The target is SsrA-binding protein, which works with tmRNA to rescue stalled ribosomes in bacteria.

Target sequence: MNSKKQQGDGEKIVAANRKAFHDYFILERLEVGIALVGSEMRPCREGRVTLKDSYAEEIGGQLWLHDMHIGSNPFSNRMDHEPERKRRLLAHKSEIIKWGYKVRTSSMTIVPLKVYFKNGKVKVELGLAKGKAKYDKREALQKKDAKRDAERELGGRY

The binder is an antibody Fv, with this starting sequence: VH: QVQLVQSGAEVKKPGASVKVSCKASGYTFTDDFINWVRQAPGQGLEWMGWIYPGEGYANYAQKVQGRVTMTADTSTSTAYMDLRSLRSDDTAVYYCARDYRPDDDIGIDVWGQGTTVTVSS VL: DIVMTQTPLSLSVTPGQPASISCKSSQSLDYRDKKADLYWYLQKPGQPPQLLIYKVSNRFSGVPDRFSGSGSGTDFTLKISRVEAEDVGIYYCMQDPNSSLTFGQGTKVEIK

The site spans a target helix carrying Arg18, Phe21 and His22, neighbouring strands, and loops that include Thr50, Lys52 and Glu84. Binder residues are marked VH or VL, and unmarked residues are the target's. Numbering is sequential along each chain. All structures and binding changes here are computational predictions, not experimental observations. Each variant is built on and compared with the best design so far, called the baseline.

Q: What does VH Trp50Phe/VL Asp96Gln do?

A: It is predicted to bind far more weakly. In the baseline, VH Trp50 in CDR-H2 rests against Ala16 and Arg18, while VL Asp96 in CDR-L3 forms a salt bridge with that same arginine. The variant has no reliable pose. A smaller ring and a missing charge could each loosen the hold on Arg18.

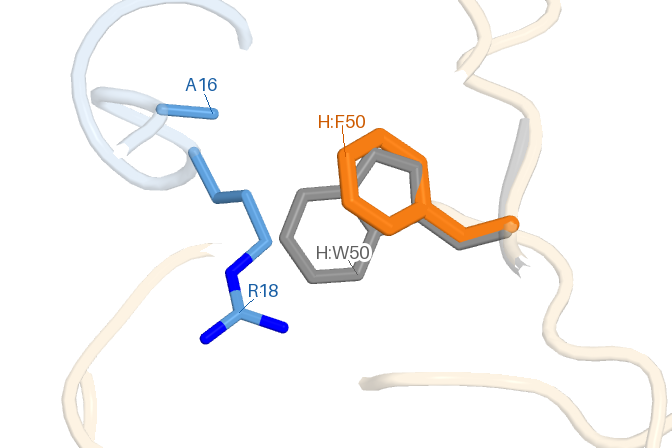
VH Trp50Phe beside Ala16 and Arg18, with the old side chain gray, the new one orange and target residues blue. Only one of the repeated predictions is pictured each time, with dashes for its possible hydrogen bonds; the text counts only contacts that most of the models share.

Q: How does VH Glu55Ser/VL Arg32Asn fare?

A: This pair is predicted to bind much more weakly. VH Glu55 in CDR-H2 normally touches Phe21 and pairs with Arg29; VL Arg32 in CDR-L1 pairs with Glu84 and hydrogen-bonds to the Asp67 backbone. Short, neutral replacements cannot keep either salt bridge, a plausible cause, though their own contacts are uncertain.

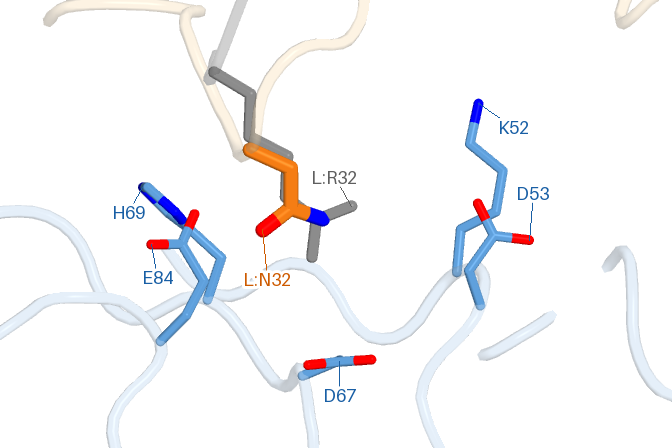
VL Arg32Asn near Asp67, His69 and Glu84.

Q: What about VL Asp96Ile alone?

A: The design is predicted to bind far more weakly, and cannot be placed confidently on the target. Isoleucine offers no charge to pair with Arg18. Since the glutamine variant also removes this charge, both results suggest that the position needs an acid.

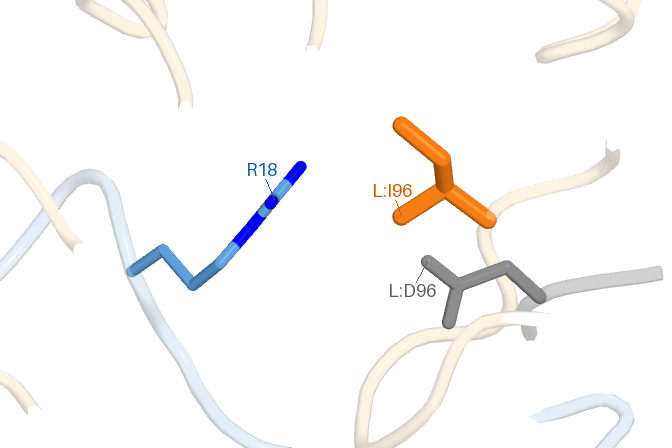
VL Asp96Ile next to Arg18.

Q: What follows from VH Tyr52Trp in CDR-H2?

A: It is predicted to bind much more weakly. The tyrosine lies against Phe21, whereas no dependable arrangement emerges with tryptophan. The double ring may be too bulky for this spot.

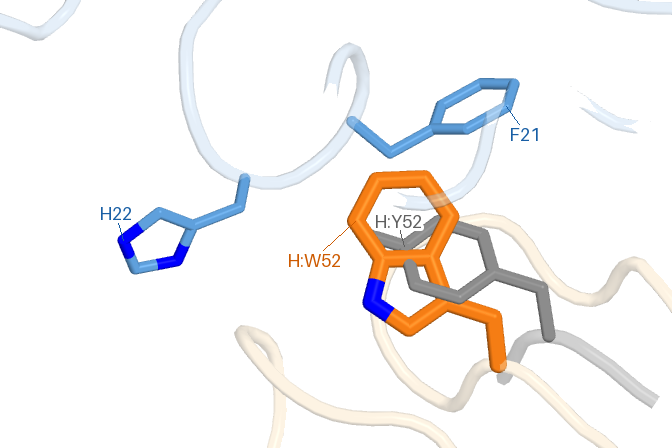
VH Tyr52Trp with Phe21 and His22.

Q: How does VH Tyr57Trp/VL Arg32Gly compare?

A: This variant is predicted to bind far more weakly, leaving the starting design as the baseline. VH Tyr57 in CDR-H2 contacts Phe21 and hydrogen-bonds to Arg29 and Glu125. Tryptophan lacks its hydroxyl, and glycine cannot replace the VL Arg32 salt bridge to Glu84. The new pose is unresolved, and either mutation could be responsible.

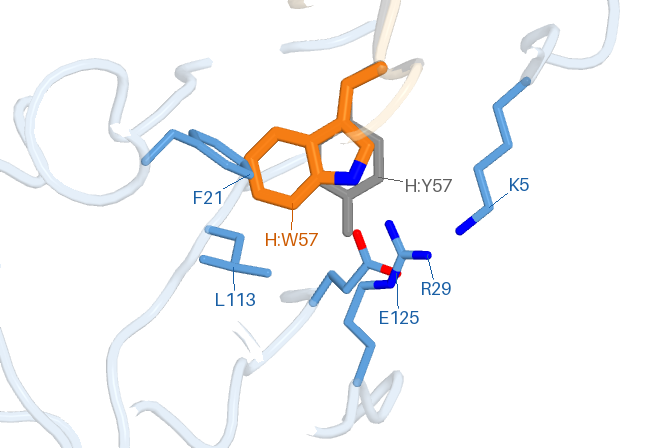
VH Tyr57Trp among Phe21, Arg29 and Glu125.

Q: What does VH Pro102Gly do in CDR-H3?

A: It is predicted to bind far more tightly and becomes the baseline. Proline sits against His22, while glycine only grazes Lys19 and His22. However, the binder shifts, bringing VH Tyr100 onto His22 and VH Arg101 onto Lys19. Removing proline's backbone restraint probably lets these neighbours settle against the helix.

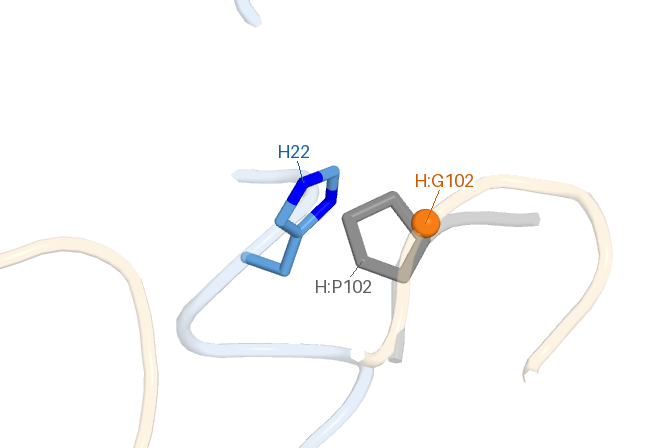
VH Pro102Gly beside His22.

Q: What is the effect of VH Asp31Lys in CDR-H1?

A: Predicted binding is about the same, so the aspartate stays. In the current baseline it forms a salt bridge with Lys132, and the mutation puts two positive charges together instead. The pose adjusts and VL Ser99 meets Ala15. That may compensate, or the salt bridge may simply be worth little.

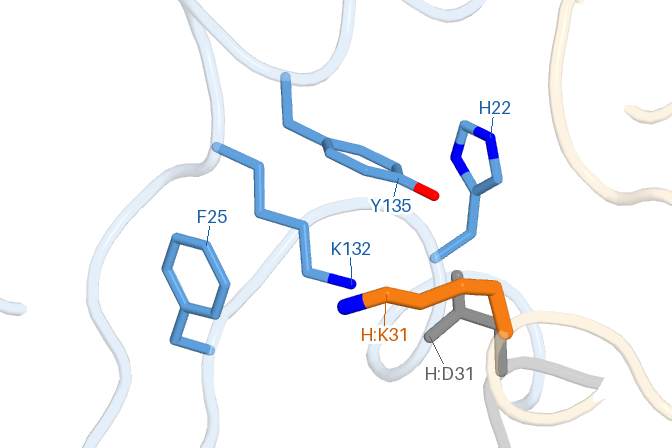
VH Asp31Lys near Phe25, Lys132 and Tyr135.

Q: How does VH Tyr100Ser in CDR-H3 fare?

A: With serine, the design is predicted to bind more weakly. The tyrosine ring leans on His22, but serine finds no lasting partner as the binder moves. It is probably too small to cover the histidine.

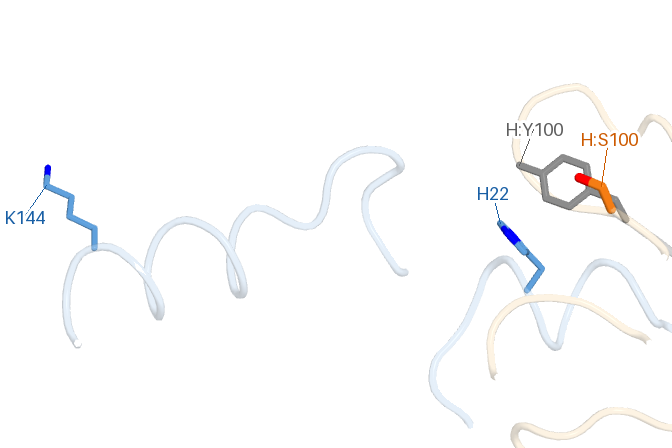
VH Tyr100Ser with His22 and Lys144.

Q: And VH Tyr100Gln?

A: It too is predicted to bind more weakly. Glutamine is longer than serine yet also loses His22, and new contacts from VH Trp50 to Arg18 and VL Ser99 to Ala15 do not make up the difference. Together, the two variants suggest that the ring matters, and tyrosine is retained.

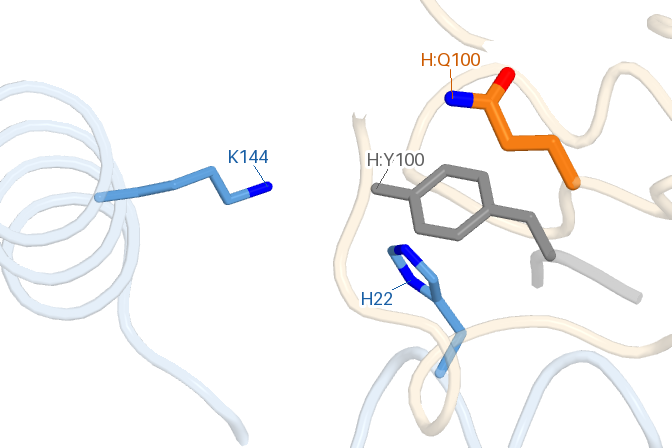
VH Tyr100Gln with His22 and Lys144.

Q: What happens with VH Gly56Asn/VH Gly102Thr?

A: The pair is predicted to bind more weakly and is dropped. VH position 56 in CDR-H2 makes no consistent contact either way, and threonine, like glycine, only skims Lys19 and His22. Despite some gains elsewhere, the altered pose separates VH Tyr100 from His22, breaks the VH Asp31 salt bridge and removes VH Arg101's packing against Arg18. Branched threonine may restrict CDR-H3 as proline seems to, although its effect is not isolated.

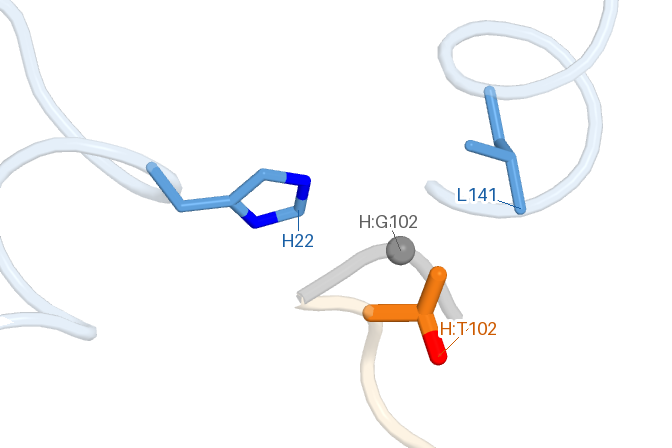
VH Gly102Thr near His22 and Leu141.

Q: What about VH Asp32His/VL Tyr31Arg, in CDR-H1 and CDR-L1?

A: This variant is predicted to bind more weakly, so neither mutation is kept. Both residues at VH position 32 merely brush His22. VL Tyr31 covers Thr50, Lys52 and His69 and hydrogen-bonds to the Lys52 backbone; arginine trades all this for a like charge near Lys52. That looks the likelier cause, though the shifted binder also loses the contacts of VH Asp31 and VH Tyr100.

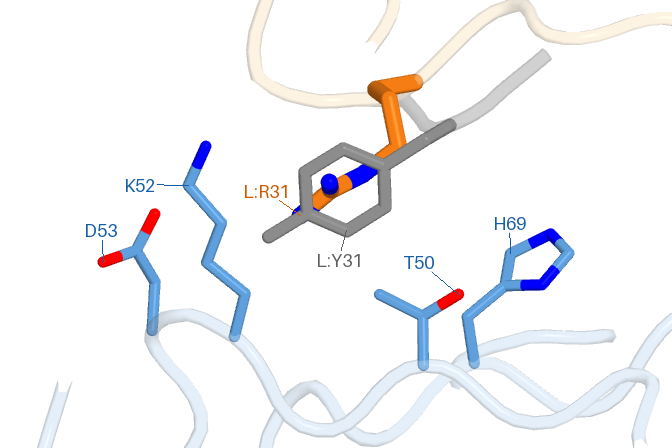
VL Tyr31Arg among Thr50, Lys52 and His69.

Q: How does VL Pro97Phe in CDR-L3 compare?

A: The design is predicted to bind more tightly, and the mutation is carried forward. Proline hardly reaches Gly47 and Val49, whereas phenylalanine lies along Arg48, Val49 and Thr50. Its backbone also hydrogen-bonds to Thr50. The larger nonpolar surface probably fills space that proline leaves open. As the pose changes, VH Trp50 meets Arg18, and VL Arg32 and VL Asp37 engage Lys52, while the VH Asp31 and VH Asp105 salt bridges and a VL Gln27 hydrogen bond are lost.

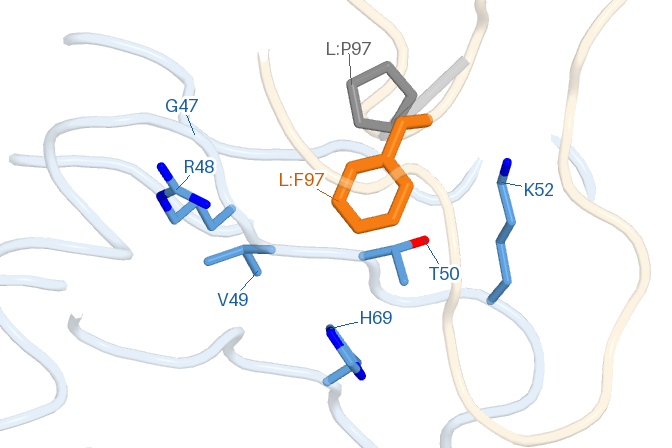
VL Pro97Phe alongside Arg48, Val49 and Thr50.

Q: What does VH Tyr52Leu/VH Tyr57Phe do?

A: It is predicted to bind more tightly, and both mutations join the baseline. Leucine keeps the contact with Phe21 but gives up a hydrogen bond to its backbone. Phenylalanine retains Phe21 and Lys114 and adds Ala16. The binder moves, restoring the VH Asp31 salt bridge and parting VL Asn98 from Ala15. Leaner, less polar side chains may fit better around Phe21, consistent with the VH Tyr52Trp result, but neither mutation can be credited alone.

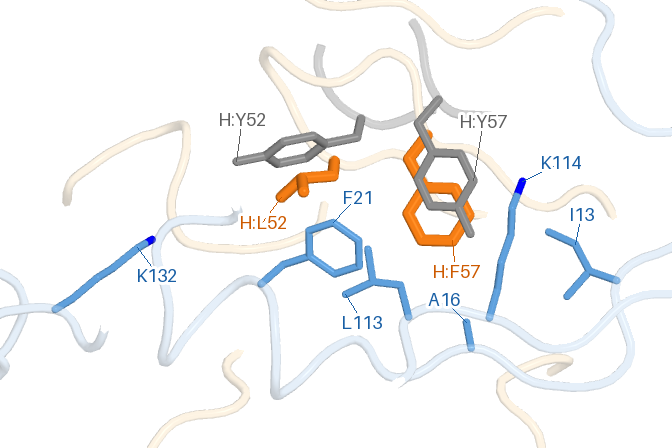
VH Tyr52Leu/VH Tyr57Phe near Ala16, Phe21 and Lys114.

Q: What is the effect of VH Asp109Gly in CDR-H3?

A: Binding is predicted to be essentially unchanged, and the baseline stands. Neither residue holds a contact with the target. The pose shifts and VH Arg101 no longer sits near the like-charged Lys52, with no evident net benefit.

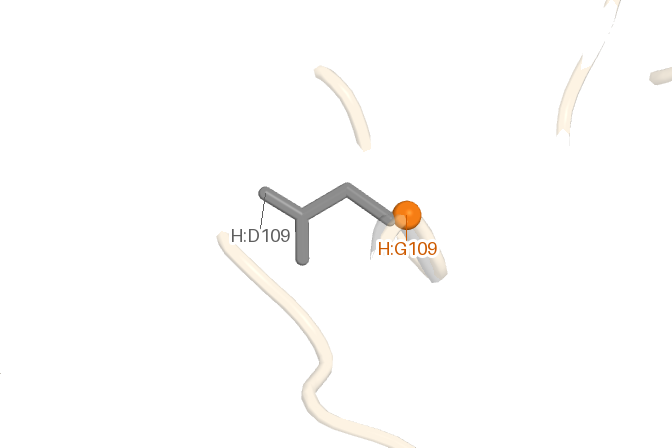
VH Asp109Gly, with no target residue close enough to draw.

Q: How does VH Leu52Tyr/VL Phe97Lys fare?

A: It is predicted to bind more weakly and is set aside. Tyrosine, like leucine, touches Phe21. Lysine preserves the backbone hydrogen bond to Thr50 but loses the ring's contacts with Arg48, Val49, Thr50 and His69. Elsewhere, VH Trp50 leaves Arg18 and VH Glu55 approaches the like-charged Glu125. A positive side chain probably suits the patch near Arg48 poorly, though the restored tyrosine may contribute.

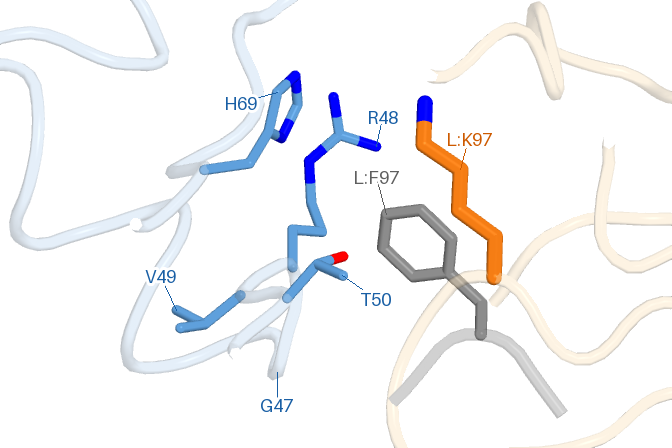
VL Phe97Lys beside Arg48, Val49, Thr50 and His69.

The best design overall carries VH Tyr52Leu/VH Tyr57Phe/VH Pro102Gly/VL Pro97Phe. It is predicted to bind far more tightly than the start, with a confidently modelled interface.

Final sequence: VH: QVQLVQSGAEVKKPGASVKVSCKASGYTFTDDFINWVRQAPGQGLEWMGWILPGEGFANYAQKVQGRVTMTADTSTSTAYMDLRSLRSDDTAVYYCARDYRGDDDIGIDVWGQGTTVTVSS VL: DIVMTQTPLSLSVTPGQPASISCKSSQSLDYRDKKADLYWYLQKPGQPPQLLIYKVSNRFSGVPDRFSGSGSGTDFTLKISRVEAEDVGIYYCMQDFNSSLTFGQGTKVEIK

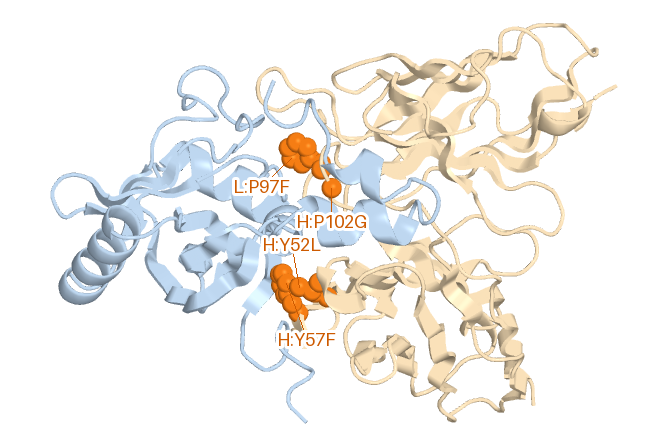
The final complex, with the target pale blue, the binder pale orange and side chains that differ from the start as orange spheres.

Against this target, the predictions favor surrounding Arg18 with acids, VL Asp96 and VH Asp99, and rings, VH Phe33 and VH Trp50; of these, only VL Asp96 is tested alone. Around Phe21 they favor the nonpolar pair VH Leu52 and VH Phe57. His22 appears to want a ring at VH position 100, helped into place by glycine at VH position 102. The surface around Thr50 and His69 suits the aromatic VL Tyr31 and VL Phe97.

The predictions argue against neutralizing VL Asp96, putting tryptophan at VH position 52 or stiffening CDR-H3. On the less direct evidence of paired mutations, they also favor keeping VH Glu55 and VL Arg32, which face opposite charges, and avoiding positive side chains at VL positions 31 and 97.